The surface this binder covers on succinate dehydrogenase from Jannaschia combines a short loop with neighbouring helices. It is mostly nonpolar, with arginines among its leucines and other hydrophobic residues. The binder is a helical miniprotein of 87 residues that meets it with helices 4 and 5.

Target sequence: MRHEILLLPLALAACDTALGTEVSRAAAKSAVNPILAARFPGLPLEPATNCVIDNATGSEIVTLAGVAATGAAPDDTTMRIVLDIVRRPATIECIAAEGLPVLLQTL

Starting binder: SLKEHMEEAYKNDPERREIFREIFRIVEEVEDEEEFLRRMDELDEKYPGEERAYFRMMVFVIIIKNADPEYEKQEPYLIEYLREKAQ

The two are predicted to dock like this:
Amino acid sequence: MRHEILLLPLALAACDTALGTEVSRAAAKSAVNPILAARFPGLPLEPATNCVIDNATGSEIVTLAGVAATGAAPDDTTMRIVLDIVRRPATIECIAAEGLPVLLQTL
Amino acid sequence: SLKEHMEEAYKNDPERREIFREIFRIVEEVEDEEEFLRRMDELDEKYPGEERAYFRMMVFVIIIKNADPEYEKQEPYLIEYLREKAQ
Repeated sequence: MRHEILLLPLALAACDTALGTEVSRAAAKSAVNPILAARFPGLPLEPATNCVIDNATGSEIVTLAGVAATGAAPDDTTMRIVLDIVRRPATIECIAAEGLPVLLQTL
Repeated sequence: SLKEHMEEAYKNDPERREIFREIFRIVEEVEDEEEFLRRMDELDEKYPGEERAYFRMMVFVIIIKNADPEYEKQEPYLIEYLREKAQ
């Protein structure tokens, strides 16, 4: 059995890479959430934020995580990064597919 | 343009195409914020039940895709409409 490492919950050998990715994604979400909430009121934030992170490049994730680490309010550059990701066709499809069921339950 | 893109995307779905067209009529025709919000409320009430969720998602997609300066004035009105409905 190849340990089903395809899930990559690595605690030891590749721990720093997998753990760093999870921490970077979590931090990036905290930068993304307030931007989406302010720009798209009522958008289902959890699926929308997940969609943004899932369609961001590794470079974008690192940048967003860095912004979150400063604790600073998002500036225009950060806003542009997030909105550029949101506008990608794959992100829009993800937001529509994952967000619509939430709206059906809440409206 | 966003309008032309949406017309093509829904060419085989006349019900969705009509919803988007009604939203664009308000965006294109109404300059006053109070009237804009009133017209959006009236349109929202036209789509009860499950259609309301679909209508709201379409507004989000329009705002997401709209970087066009032609609609720069109306974009804040769409955001304000969404804010009022999120309460």

Every structure here is modelled, and every binding outcome is a prediction rather than a measurement. Each round mutates the running best, initially the starting binder, and is ranked against it. Target residues are labelled as such; all others are the binder's.

## Round 1: K65A

Q: K65, on helix 4, rests against target I92. Is the K65A variant worse at binding than the starting design?

A: No, it's predicted to be far better, and it becomes the running best. Alanine only grazes target I92, so the gain may come from removing a positive charge beside a hydrophobic residue.

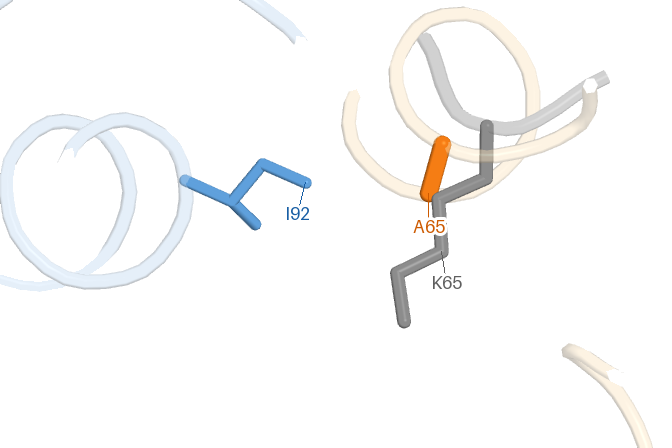
K65A beside target I92, with the old side chain gray, the new one orange and the target blue. Only one of the repeated predictions is pictured each time, with dashes for its possible hydrogen bonds; the description keeps to bonds found in a majority of the models.

## Round 2: F60L/I64Q/N66D

Q: F60 covers target loop residues F40 to L43, I64 contacts target F40, V86, R87 and I92, and N66 has no steady partner. Is binding preserved in F60L/I64Q/N66D?

A: No, predicted binding is sharply reduced, with no reliable bound arrangement. Shrinking one hydrophobic contact and making another polar could both hurt, but their effects can't be separated.

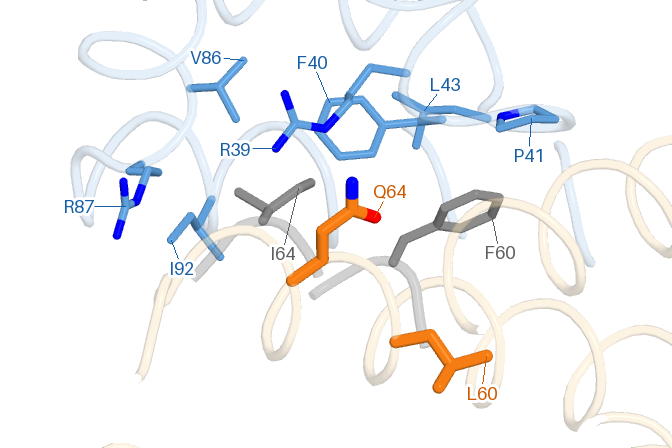
I64Q and F60L overlaid on the earlier pose, near target F40, L43, V86 and I92.

## Round 3: I64D

Q: Besides its nonpolar contacts, I64 makes a backbone hydrogen bond to target R87. Is this a worse binder after I64D?

A: Yes, it's predicted to bind far worse, and its placement becomes uncertain. Burying a carboxylate among hydrophobic residues probably costs more than the nearby arginine can repay.

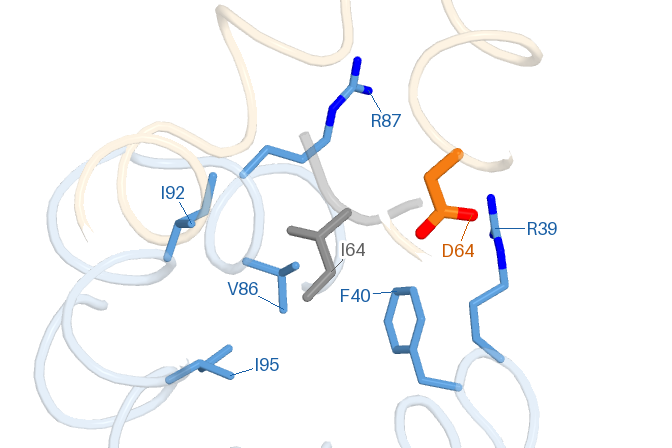
I64D overlaid on the earlier pose, among target F40, V86, R87 and I92.

## Round 4: R56K/M57R/L82K

Q: R56 brushes target L103 and L107, M57 lies against target A96, G99, L100 and L103, and L82 meets target P41. Does R56K/M57R/L82K favour binding or disfavour it?

A: It strongly disfavours it in the model, which finds no convincing complex. Two hydrophobic side chains become charged while facing nonpolar surface, a plausible cause.

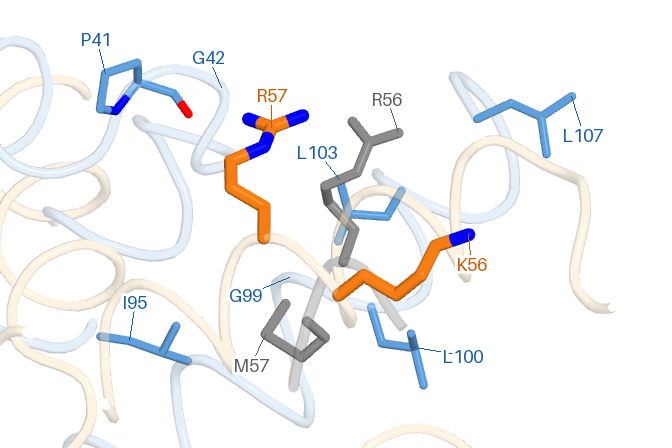
M57R and R56K overlaid on the earlier pose, near target G99, L100, L103 and L107.

## Round 5: F60W

Q: The ring of F60 lies along target F40, P41, G42 and L43. Does F60W weaken or strengthen the binder's grip?

A: It greatly weakens the predicted grip, leaving no dependable pose. Tryptophan is still aromatic, but it may be too large for this loop.

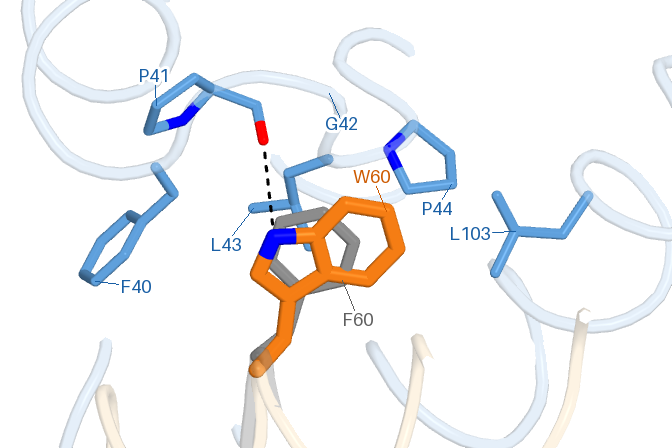
F60W beside target loop residues F40 to P44 and target L103.

## Round 6: I64W

Q: I64 nestles between target F40, V86, R87 and I92. Is the I64W variant worse at binding than the running best?

A: Yes, far worse by prediction, and the binder has no settled position. Hydrophobicity alone seems insufficient here; the side chain probably has to be compact too.

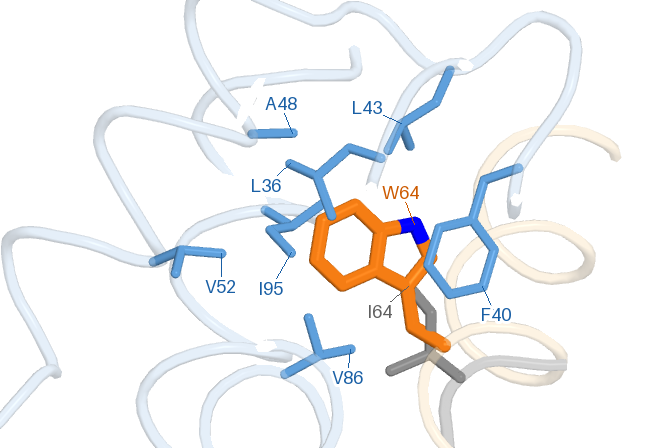
I64W among target L36, F40, L43, V86 and I95.

## Round 7: A65Q

Q: A65 makes only glancing contact with target I92. Is binding preserved in the A65Q variant?

A: Yes, predicted binding is essentially preserved, and the running best keeps alanine. Glutamine restores contact with target I92 to no clear benefit, suggesting that lysine's drawback is its charge more than its length.

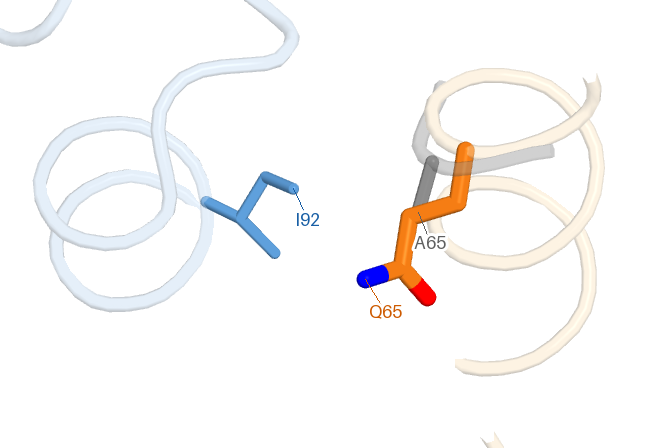
A65Q beside target I92.

## Round 8: A65L/E75Q

Q: A65 just reaches target I92, while E75, on helix 5, forms a salt bridge with target R39. Is this a worse binder after A65L/E75Q?

A: Yes, it's expected to bind far worse, and no trustworthy complex emerges. Neutral glutamine cannot keep the salt bridge, and branched leucine may crowd its site. Either could be responsible.

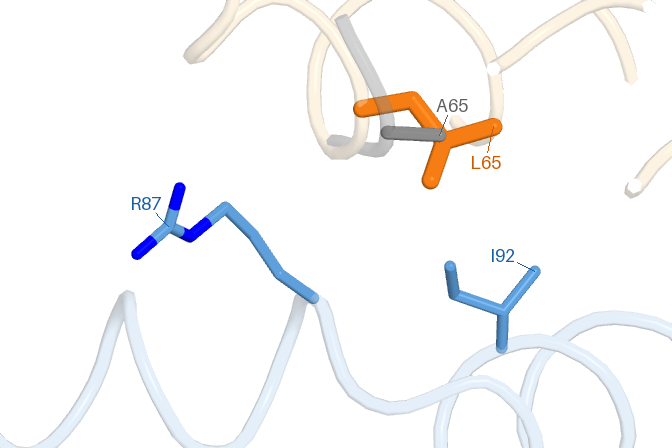
A65L near target R87 and I92.

## Round 9: I26V/Y54W

Q: I26, on helix 2, has no lasting target contact, and Y54, on helix 4, leans on target L100. Does I26V/Y54W favour binding or disfavour it?

A: It favours predicted binding, and both mutations enter the running best. W54 still meets target L100, and R52 gains contact with target L107. That addition may help, though neither mutation can be credited alone.

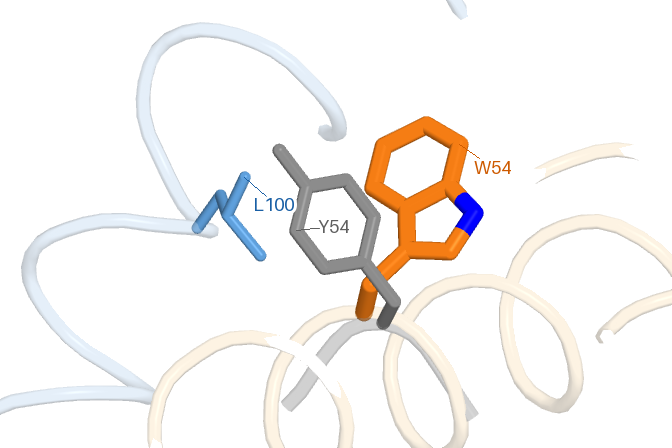
Y54W against target L100.

## Round 10: W54Y/I63A/N66I

Q: W54 touches target L100, I63 touches target F40, and loop residue N66 has no steady partner. Does W54Y/I63A/N66I weaken or strengthen the grip?

A: It strengthens the modelled grip, and this becomes the running best. Y54 keeps target L100, A63 scarcely reaches target F40, and I66 still lacks a partner. Elsewhere, R56 gains target L103, A67 gains target R87 and I79 gains target F40, while R52 loses its hold on target L107 and F60 on target F40. The interface seems to resettle, and tryptophan at 54 appears dispensable.

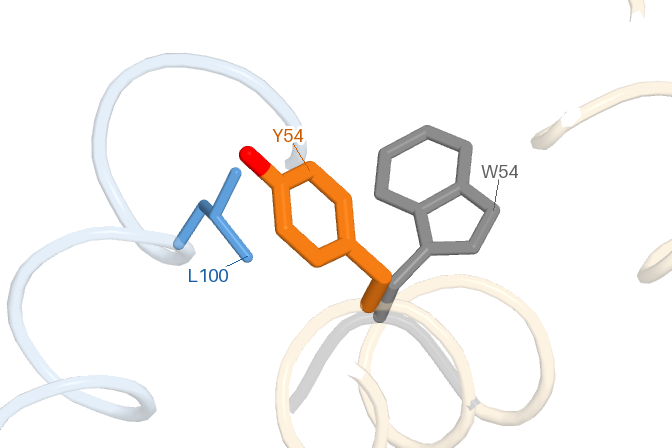
W54Y against target L100.

## Round 11: Y54I/A67Y

Q: Y54 contacts target L100, and loop residue A67 contacts target R87. Is the Y54I/A67Y variant worse at binding than the running best?

A: No, they're predicted to be comparable, so neither mutation is kept. Both new residues hold the same partners, although I79 loses target P41. An aliphatic side chain at 54 can apparently cover the leucine too.

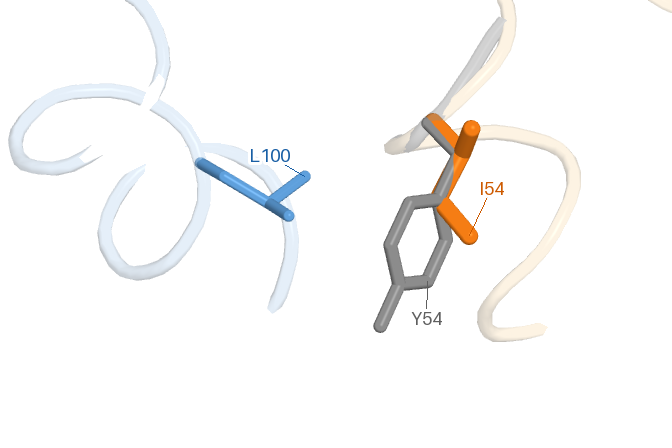
Y54I against target L100.

## Round 12: A53K

Q: A53, on helix 4, sits against target L103 and L104. Is binding preserved in the A53K variant?

A: No, computed binding is greatly reduced. Lysine keeps both partners and adds target L107, but R56 loses target L103 and L107. A long, charged side chain among these leucines probably displaces its neighbour.

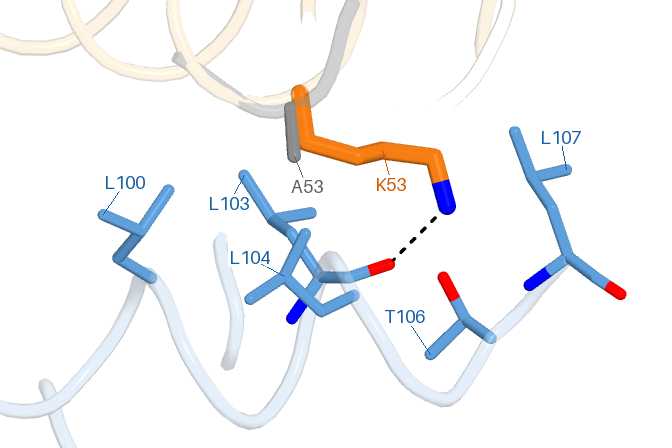
A53K among target L100, L103, L104 and L107.

## Round 13: R52K

Q: R52 only skims target L107. Is this a worse binder after R52K?

A: No, it's predicted to bind about the same, and arginine stays. Lysine makes the same faint contact, though R56 loses target L103. Swapping like charges at the edge of the interface seems to matter little.

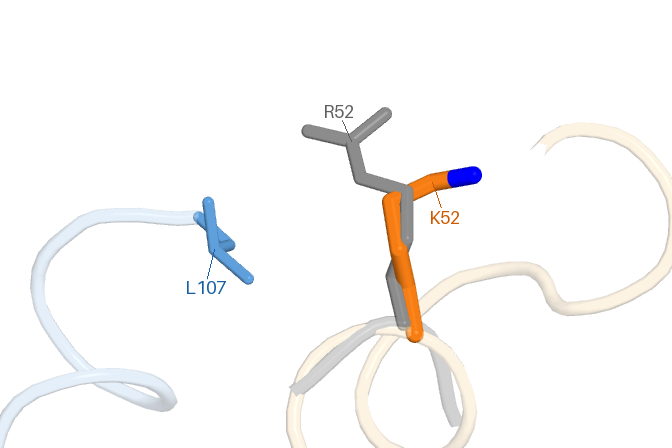
R52K near target L107.

## Round 14: Y54L/F60V

Q: Y54 meets target L100, while F60 now spans target P41, G42, L43 and L103. Does Y54L/F60V favour binding or disfavour it?

A: It heavily disfavours predicted binding. L54 retains its partner, but V60 is left brushing target L43, and R56 loses target L103. The missing ring at 60 is the likelier cause, though this pair doesn't isolate it.

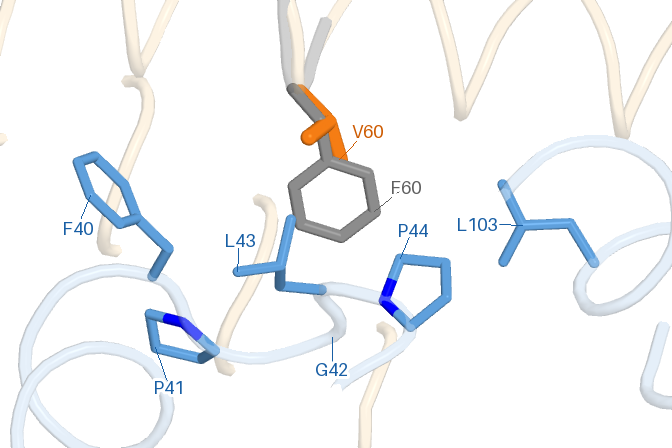
F60V beside target P41, G42, L43 and L103.

## Round 15: E75M/L82I

Q: E75 pairs with target R39, and L82 now lightly touches target P41. Does E75M/L82I weaken or strengthen the grip?

A: It weakens the predicted grip by a wide margin. I82 settles against target P41 and H5 reaches target P89, but M75 hardly contacts target R39. F60 also loses target P41, and I64 loses target I92. As in round 8, the broken salt bridge is a suspect, with a second mutation clouding the picture.

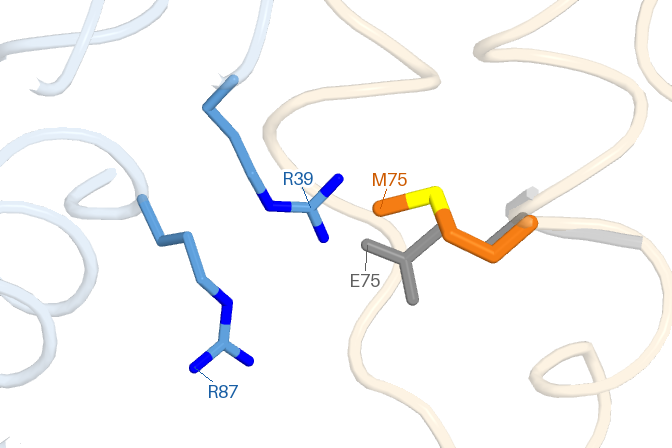
E75M near target R39 and R87.

## Round 16: A53E

Q: The methyl group of A53 faces target L103 and L104. Is the A53E variant worse at binding than the running best?

A: Yes, it's predicted to be far worse. Like lysine, glutamate adds target L107 while R56 loses target L103 and L107. Opposite charges give the same pattern, suggesting that this position needs something small and nonpolar.

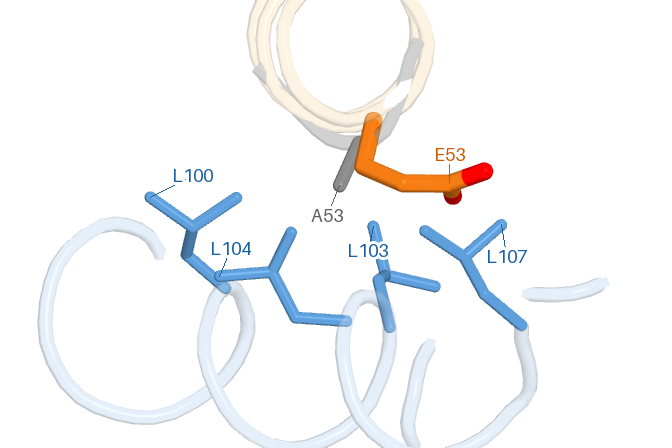
A53E among target L100, L103, L104 and L107.

## Round 17: M57Y/L82V

Q: M57 fits against target I95, A96, G99, L100 and L103, and L82 grazes target P41. Is binding preserved in M57Y/L82V?

A: No, predicted binding falls steeply, and the binder can't be placed reliably. A rigid ring may not follow the helical surface as flexible methionine does, though L82V could contribute.

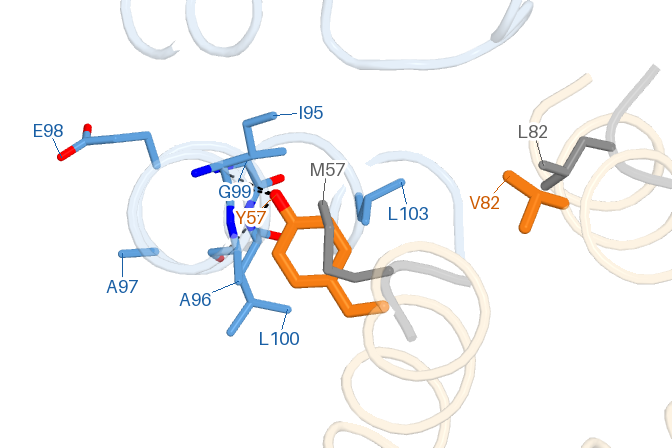
M57Y and L82V, shown with target I95, A96, G99, L100 and L103.

## Round 18: R52K/M57A/I64Q

Q: R52 skims target L107, M57 covers the helix around target G99, and I64 sits among target F40, V86, R87 and I92. Is this a worse binder after R52K/M57A/I64Q?

A: Yes, it binds far worse in the model, with no credible docking. R52K alone changes little, which points to the loss of hydrophobic packing at 57, 64 or both.

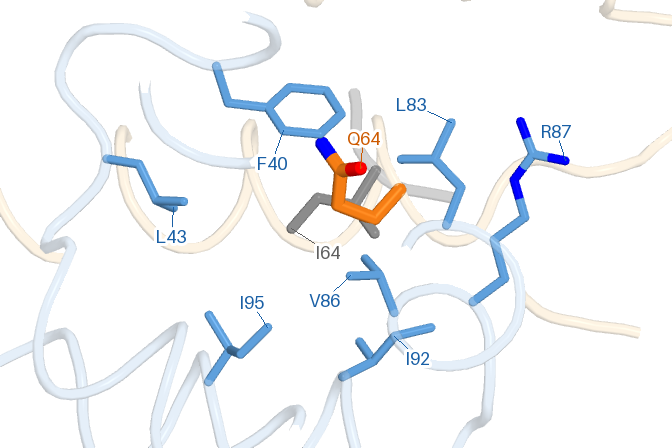
I64Q among target F40, V86, R87 and I92.

## Round 19: I79W

Q: I79, on helix 5, rests on target F40 and P41. Does I79W favour binding or disfavour it?

A: It's predicted to disfavour it strongly. W79 keeps only target F40, while F60 loses target P41 and I64 loses its packing against target R87. The bulky ring probably pushes neighbouring contacts apart.

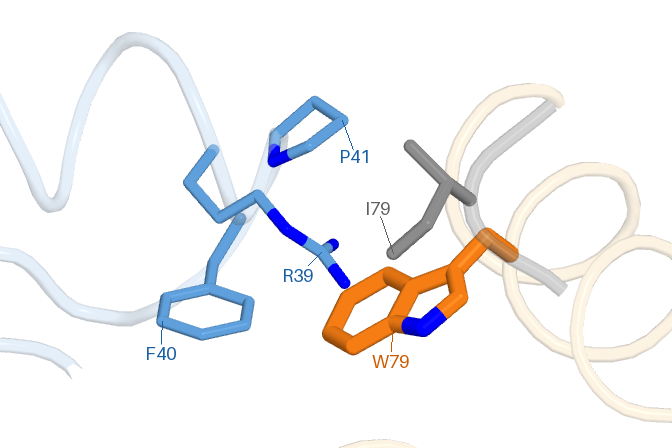
I79W beside target R39, F40 and P41.

## The overall best

The round 10 design ranks highest, with a confidently modelled interface and far better predicted binding than the start. Its net mutations are I26V/I63A/K65A/N66I.

Final binder: SLKEHMEEAYKNDPERREIFREIFRVVEEVEDEEEFLRRMDELDEKYPGEERAYFRMMVFVIAIAIADPEYEKQEPYLIEYLREKAQ

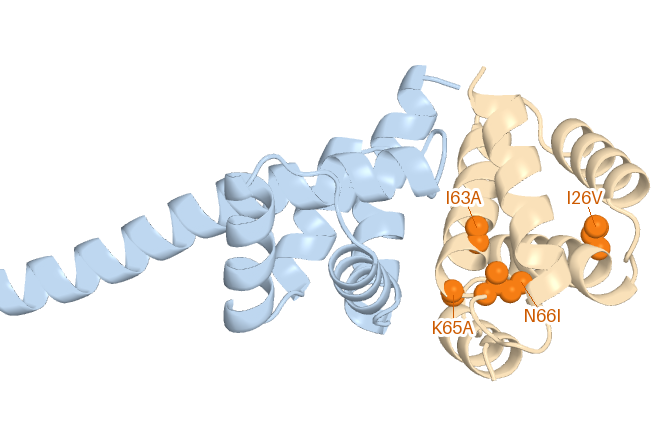
The final complex, with the target pale blue, the binder pale orange and side chains that differ from the start as orange spheres.

## What this target wants

The predictions favour a closely fitted hydrophobic face on helix 4. That means a small A53 against target L103 and L104, a flexible M57 over the helix around target G99, a phenyl ring at 60 along the target loop, and a compact, branched I64 between target F40 and I92. Helix 5 adds I79 against the loop and an acidic E75 opposite target R39. The evidence for M57 and E75 is less direct, because both change only alongside other residues.

The edges look more forgiving. Position 52 accepts arginine or lysine, 54 accommodates tyrosine, tryptophan or isoleucine, and 65 does better with neutral alanine or glutamine than with lysine. V26, A63 and I66 belong to the best design, but their individual roles are unresolved.

The models argue against charge at 53 or 64, tryptophan at 60, 64 or 79, and probably against shrinking F60 or giving up the salt bridge. On this surface, predicted binding depends more on how well a side chain fits than on how much of the target it can reach.